Interviewer: The binder covers a surface made mostly of strands, with adjoining loops, on a WYL domain-containing protein from Bacillales.

The target, possibly a single domain, is: MKPYELHNMIIDDDFDGEEYVTADFTHENQIYSITFRKADLEIINTWIFQGDGTSLPANLPDYIIESIREDVKMSI

The starting nanobody is: QLQLVESGGGLVQAGGSMRLSCAASGSISNYWFGWHRQAPGKQRELVAAILNGGTLYDDSVKGRFTISRDNTKNTVYLQMNSLKVEDTAVYYCARFGFGIHPETYWGQGTQVTVSS

In silico complex, binder last:
């Protein structure tokens, strides 16, 4: 099956009305968040949440990113 | 501005149980919430996290601690059972960033002391 577990997928917008899709998932016992621009599914940010409470840009393998992008595409 | 207030900490004998609460000033839906702890001289570490039906636990507490939430009270809980001296720390509640807002919000912490 997939190497991650998707926990949440939320569409929201910014002040100017551009829509974003945020997917929250776990992978290898770590918490990740990817936000895509809804219009073209380009990545806005990726985060990995550290044990000390900080968040850093995530370094995810392309095959995981593309699988999540497809999950997002199929859901919107 | 989101506020997180922890309560429920104190002194407990090893083998005992304790329940921590984290009251949020706003909705807790759609956000990862975590309990973290920091022992003297150590880095703060994630203990448990929750988002909707998903949970994640540090290996050192798995099977002993349970994170839960009550969305109607905007409150996140940490039930700690079979407590060990090594669990002694200040416990912090946190709400992780979301979407285009990566900021983590922290409570002030509550002391848990486990005596042998």
């Amino acid at each position: 099956m997939k190497p991650y577990e998707l926990h949440n997928m939320i569409i929201d917008d910014d002040f100017d009305g551009e829509e974003y899709v945020t997917a929250d998932f776990t992978h290898e016992n770590q918490i990740y968040s990817i936000t895509f621009r809804k219009a073209d599914l380009e990545i806005i940010n990726t985060w990995i949440f550290q044990g000390d409470g900080t968040s850093l840009p995530a370094n995810l393998p392309d095959y995981i990113i593309e699988s999540i992008r497809e999950d997002v595409k199929m859901s919107i | 501005q989101l506020q997180l207030v922890e309560s429920g900490g104190g002194l407990v004998q090893a083998g005992g149980s304790m329940r921590l609460s984290c009251a949020a000033s706003g909705s807790i839906s759609n956000y990862w919430f975590g309990w973290h702890r920091q022992a003297p001289g150590k880095q703060r570490e994630l203990v448990a996290a929750i988002l909707n039906g998903g949970t994640l636990y540090d290996d050192s507490v798995k099977g002993r601690f349970t994170i839960s939430r009550d969305n109607t009270k905007n409150t996140v809980y940490l039930q700690m059972n079979s407590l060990k001296v090594e669990d002694t720390a200040v416990y912090y509640c946190a709400r992780f960033g979301f979407g285009i807002h990566p900021e983590t919000y922290w409570g002030q912490g509550t002391q848990v002391t486990v005596s042998s």

What holds them together?

Designer: Structures and outcomes here are all computed, with each mutation's effect inferred from a predicted complex rather than measured. Numbering is sequential along each chain, not an antibody scheme. The binder's W32 in CDR1 and L51 in CDR2 lie against target H7 and D24, while its F96 in CDR3 meets target I31 and F49.

Interviewer: Is binding enhanced by N52E+G54R?

Designer: No, predicted binding is diminished. In the reference, our best design so far, binder N52 hydrogen-bonds to target N8 and G54 grazes target H7. With both charged, the candidate cannot be placed reliably.

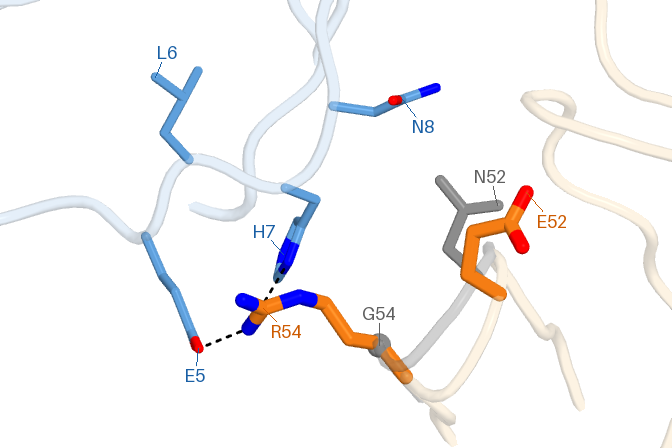
G54R+N52E near target E5, H7 and N8, with old side chains gray, new ones orange and target residues blue. Each close-up shows one of several predicted models, with close polar atoms joined by dashes; some don't hold up in repeat predictions, and the text doesn't count them.

Interviewer: How would you characterise the impact of F96I+F98I+G99I?

Designer: The modelled complex is destabilised. CDR3 gives up rings that touch target I31, F49, I10 and T22. Isoleucine may cover these poorly, but no dependable arrangement emerges to check.

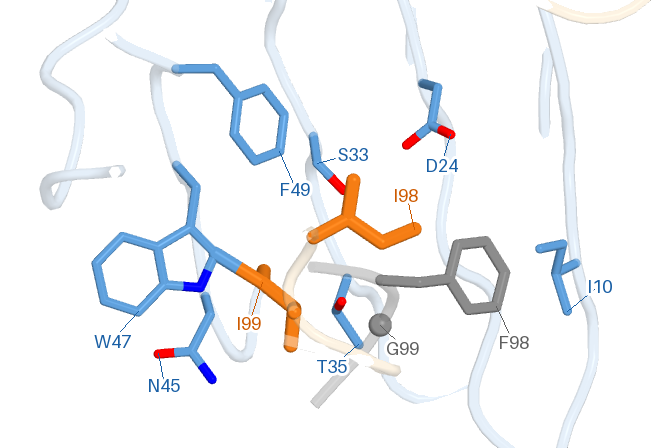
G99I+F98I beside target I10, N45 and F49.

Interviewer: If we swap in G54S+G99R, does the binder hold on differently?

Designer: Yes, it is predicted to hold better, and becomes the reference. Binder S54 now hydrogen-bonds to target H7. Binder R99 trades glycine's backbone bond to target N45 for one to T35, lies against I10 and forms a salt bridge with D12. Pairing opposite charges plausibly helps, though neither mutation is isolated.

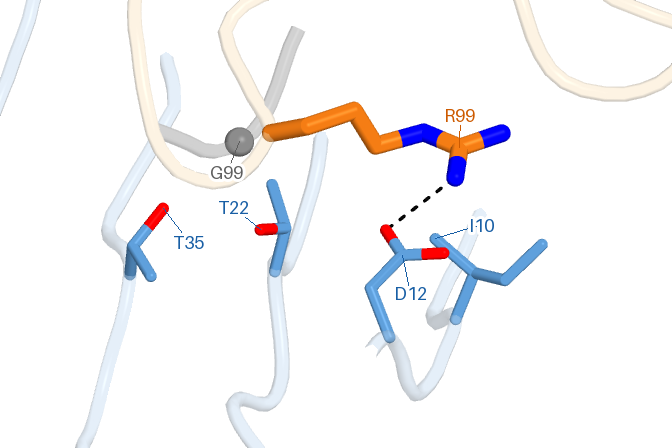
G99R among target I10, D12 and T35.

Interviewer: Tell me if N30L+F98Q+R99H compromises binding.

Designer: Yes, predicted binding is severely compromised, with no clear placement. The mutations remove an amide at target N8, a ring now against target W47 and F49, and the arginine paired with target D12.

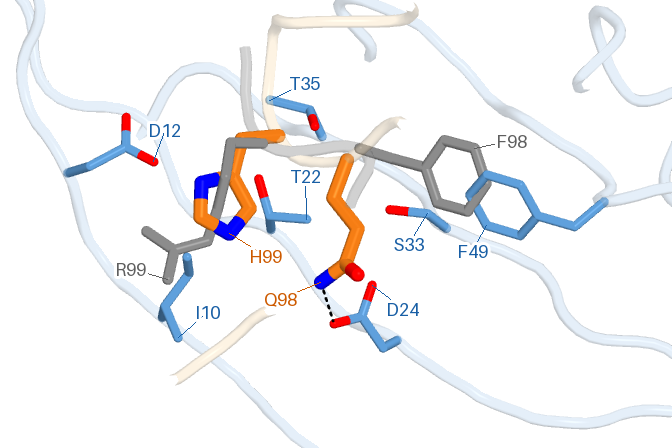
R99H+F98Q near target D12, S33 and F49.

Interviewer: Would ordering F96W+I100S give me a better binder?

Designer: No, a far worse one is expected. The ring facing target I31 and F49 grows, while the isoleucine against target D14 and Y20 becomes small and polar. Without a trustworthy structure, neither takes the blame alone.

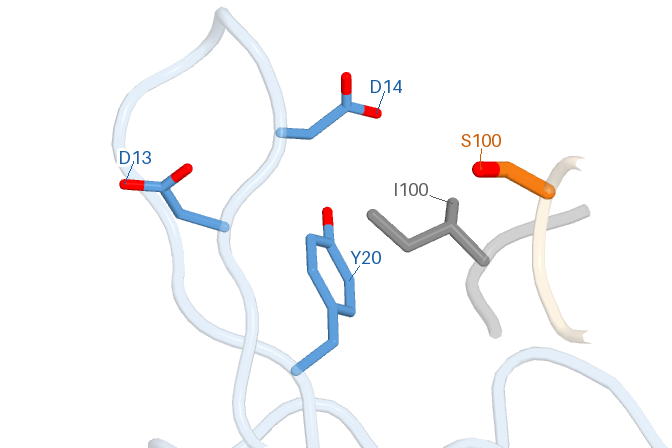
I100S beside target D13, D14 and Y20.

Interviewer: True or false: W32Y+R99N strengthens binding.

Designer: False; computed binding gets much weaker, and the new contacts are uncertain. Tyrosine offers target H7 and I31 a smaller ring, and neutral asparagine cannot form a salt bridge with target D12.

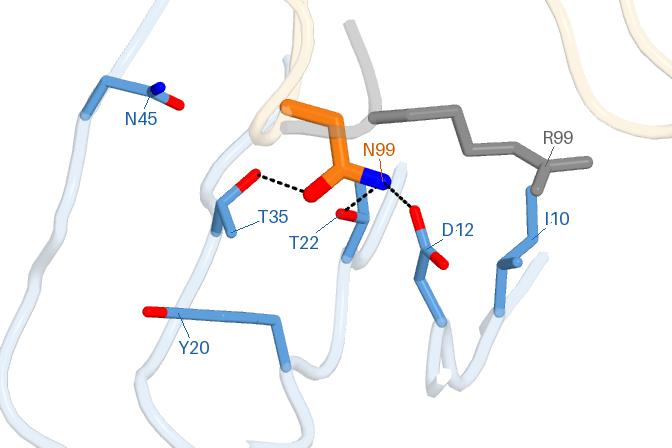
R99N near target I10, D12 and T35.

Interviewer: Does N52D+F96L+R99G enhance binding?

Designer: No, it is diminished in the prediction. Binder D52 loses the bond to target N8, L96 keeps target F49 but not I31, and G99 only skims the surface. Losing the polar pairings may explain it.

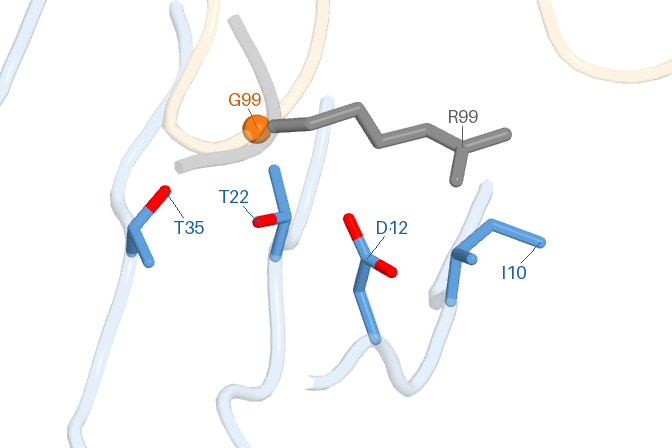
R99G beside target I10, D12 and T35.

Interviewer: What does S54R+F96L+P102D do to the bound state?

Designer: It is greatly destabilised in the model, with no settled geometry. A bulky cation replaces serine at target H7, the ring at target F49 goes, and a carboxylate replaces proline against target W47.

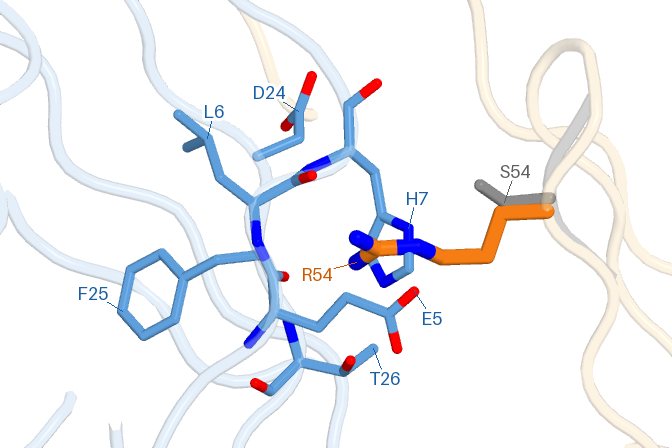
S54R, laid onto the earlier design's pose, near target E5, H7 and D24.

Interviewer: With F96Y+P102S, does the grip change?

Designer: Yes, it is predicted to loosen. Both mutations add hydroxyls where the reference meets target I31, F49 and W47. That greasy patch may disfavor them, although the candidate's position is unclear.

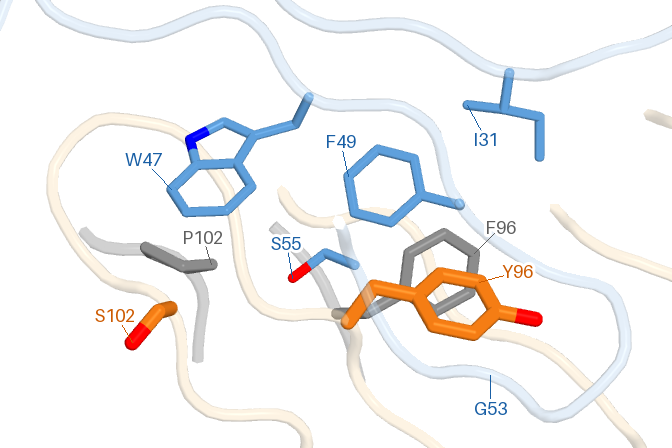
F96Y+P102S near target I31, W47 and F49.

Interviewer: Tell me whether L56Y+F98S compromises binding.

Designer: Yes, heavily, in a prediction that gives no reliable contacts. Tyrosine adds bulk at target I31, and serine is probably too small to replace phenylalanine across target S33, W47 and F49.

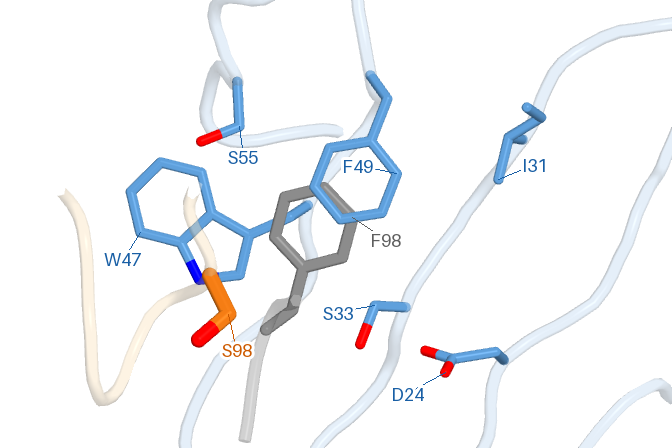
F98S beside target S33, W47 and F49.

Interviewer: Would S54R+R99G be a better binder to order?

Designer: No, it is predicted to be far worse, with no convincing fit. The side chains bonding to target H7 and D12 are both replaced, and an arginine in CDR2 apparently does not compensate.

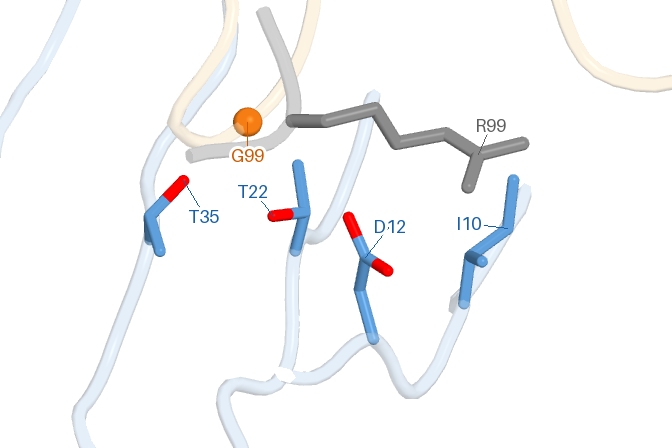
R99G near target D12, T22 and T35.

Interviewer: True or false: F98N+P102T improves binding.

Designer: False; modelled binding weakens. Both original residues rest on target W47, and polar replacements may suit its ring less well. Where they would sit is unresolved.

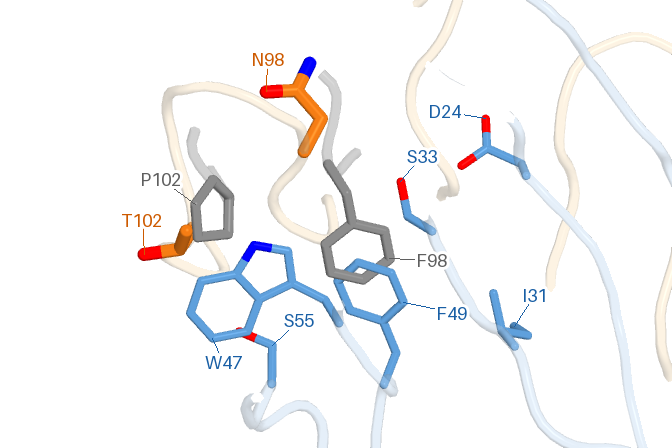
F98N+P102T around target W47, F49 and S55.

Interviewer: Is binding enhanced with L51Y+R99K?

Designer: No, predicted binding is sharply diminished. Tyrosine may crowd leucine's place at target H7, N8 and D24, or lysine, despite its charge, may not reproduce arginine's bonding at target D12. No credible structure settles which.

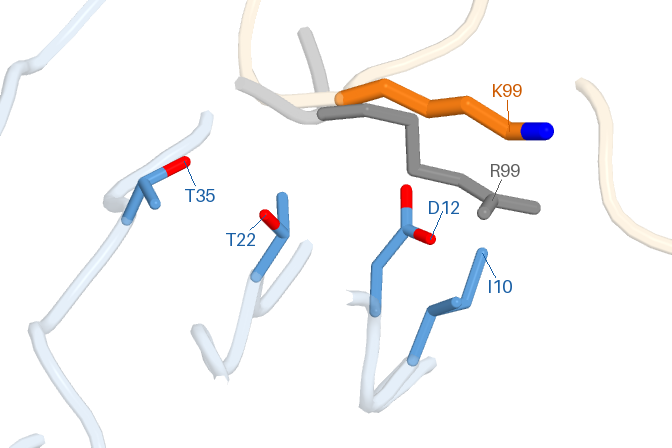
R99K beside target I10, D12 and T35.

Interviewer: How does N30Y+S54T+F98H affect the bound state?

Designer: The computed complex is strongly destabilised. The original residues meet target N8, H7 and the W47 and F49 rings respectively. The new contacts cannot be trusted, so the cause stays open.

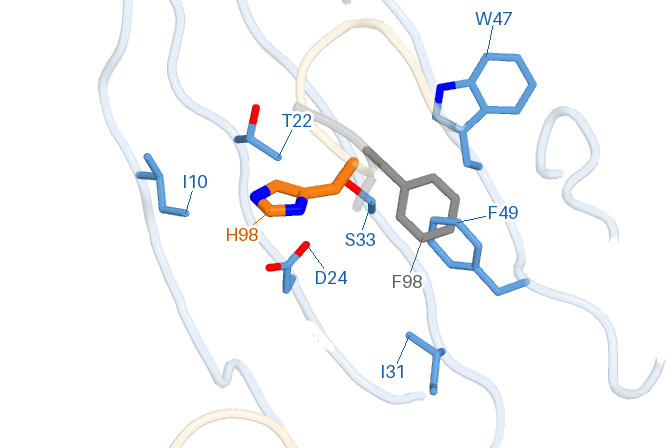
F98H near target S33, W47 and F49.

Interviewer: If we swap in L51I+F96W, is the hold any different?

Designer: Yes, a better hold is predicted, and this becomes the reference. Binder I51 keeps only target N8, and W96 only target F49, so their own contacts do not explain it. The gain may be indirect: binder W32 now hydrogen-bonds to target D24, and framework H36 to the backbone of target G51. Since tryptophan is tolerated here, I100S looks the likelier culprit in the earlier pair.

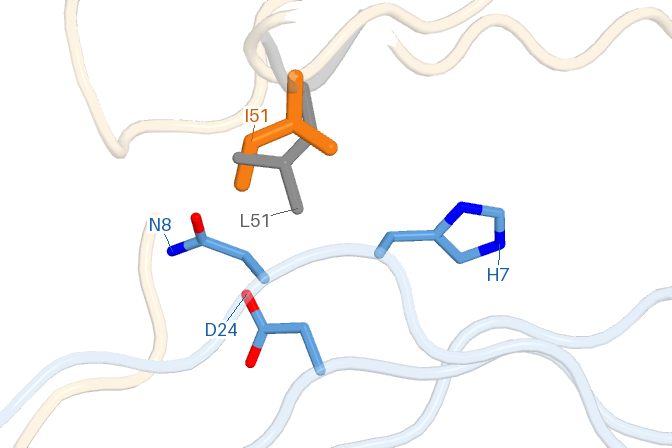
L51I beside target H7, N8 and D24.

Interviewer: Tell me if binding is compromised by S54Y+F98Y.

Designer: Yes, it is predicted to suffer. Binder Y54 retains the bond to target H7, but Y98 leaves target D24, I31, S33, W47 and F49 and merely brushes I10. That lost packing is the likelier cause, perhaps because the hydroxyl does not fit.

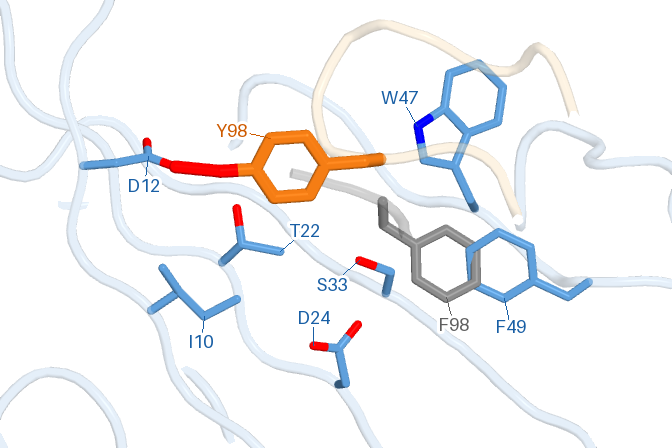
F98Y among target I10, D24, W47 and F49.

Interviewer: Would ordering N30Y+Y31S+G97V get me a better binder?

Designer: Yes, a far better one is predicted, and it becomes the reference. Where binder N30 touches only target I10, Y30 also lies against target N8 and makes a backbone hydrogen bond with it. Binder position 31 still has no lasting contact, and V97 just reaches target I10. Binder S54 gains a bond to target E5, while N52 and L46 lose theirs to target N8 and G51. Tyrosine's broader coverage may help, as may altered loop shape, but N30Y also appears in a losing candidate.

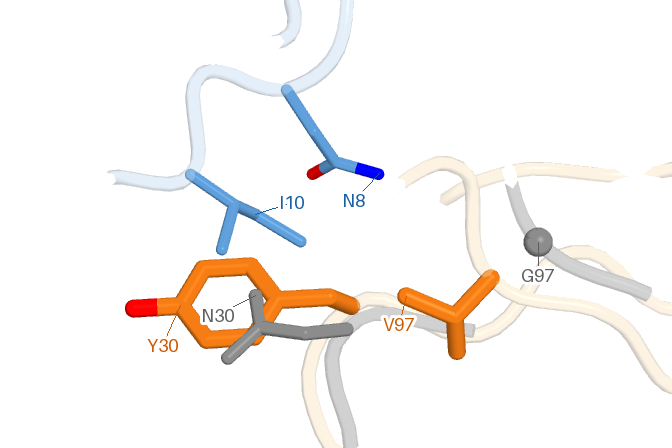
N30Y+G97V beside target N8 and I10.

Interviewer: True or false: Y30N+I51S+R99G strengthens binding.

Designer: False; predicted binding gets far weaker. All the side chains shrink, leaving glancing contacts in place of packing on target N8, I10 and H7 and the salt bridge to D12. Regained framework contacts with target G51 apparently cannot compensate.

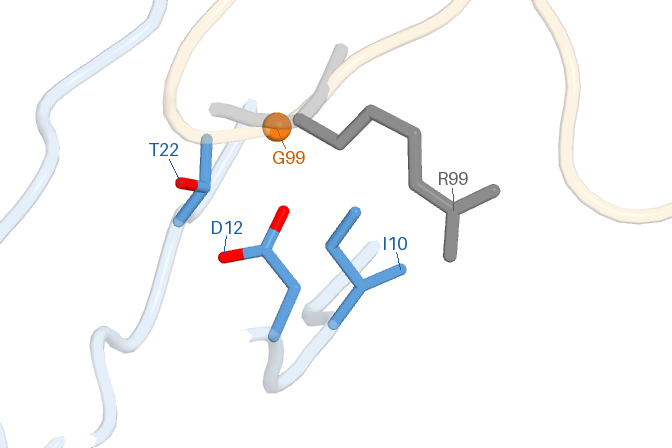
R99G near target I10, D12 and T22.

Interviewer: How would you characterise the effect of F98W+R99S?

Designer: The modelled bound state is greatly destabilised. Binder W98 spreads further, reaching target W47 and S55, but S99 offers target D12 only a hydrogen bond, and binder Y30 loses its packing. Wider contact at one position seemingly cannot repay those losses.

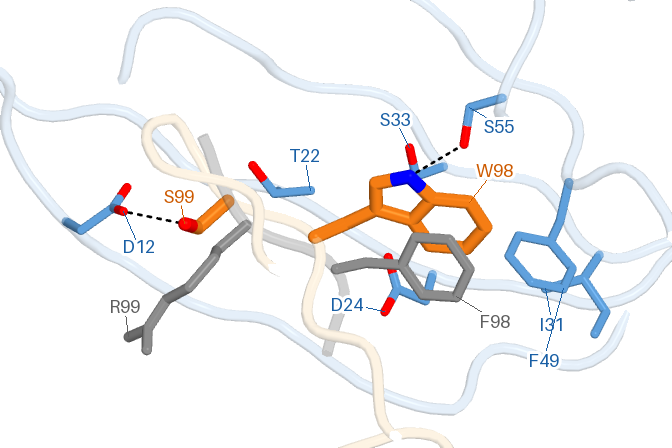
F98W+R99S among target D12, D24, F49 and S55.

Interviewer: Which design comes out best, and what does this target want?

Designer: The one carrying N30Y+Y31S+L51I+G54S+F96W+G97V+G99R, predicted to bind far better than the start, with a confidently modelled interface.

Its sequence is: QLQLVESGGGLVQAGGSMRLSCAASGSISYSWFGWHRQAPGKQRELVAAIINGSTLYDDSVKGRFTISRDNTKNTVYLQMNSLKVEDTAVYYCARWVFRIHPETYWGQGTQVTVSS

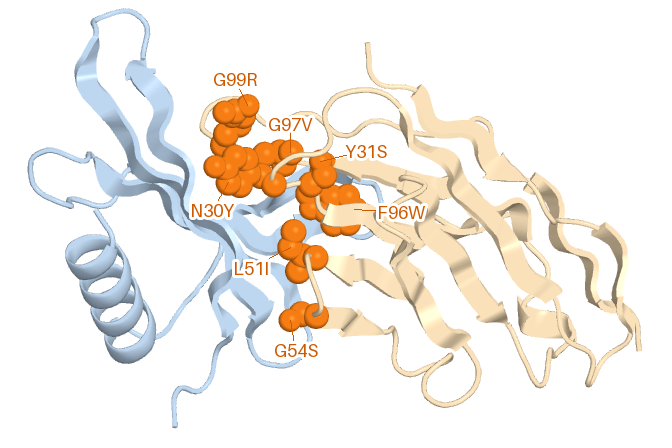
The whole final complex, target pale blue and binder pale orange, with side chains that differ from the start as orange spheres.

Designer: The predictions favor arginine at binder position 99, paired with target D12, and phenylalanine at 98, across target D24, I31, S33 and F49. Every candidate replacing either fares worse, even with similar residues, though always alongside other mutations.

They also favor aromatic and aliphatic cover for the strands: binder Y30 on target N8 and I10, W32 on target H7, T26 and I31, W96 on target F49, and I51, L56 and I100 on target H7, I31 and Y20 respectively. Hydrogen bonds complete the interface, from binder S54 to target E5, W32 to target D24, and H36 and T104 to the target backbone at G51 and G53.

With the same caution about combined mutations, they argue against acidic residues at binder position 52, bulky ones at 54, and polar replacements for binder I100 or P102.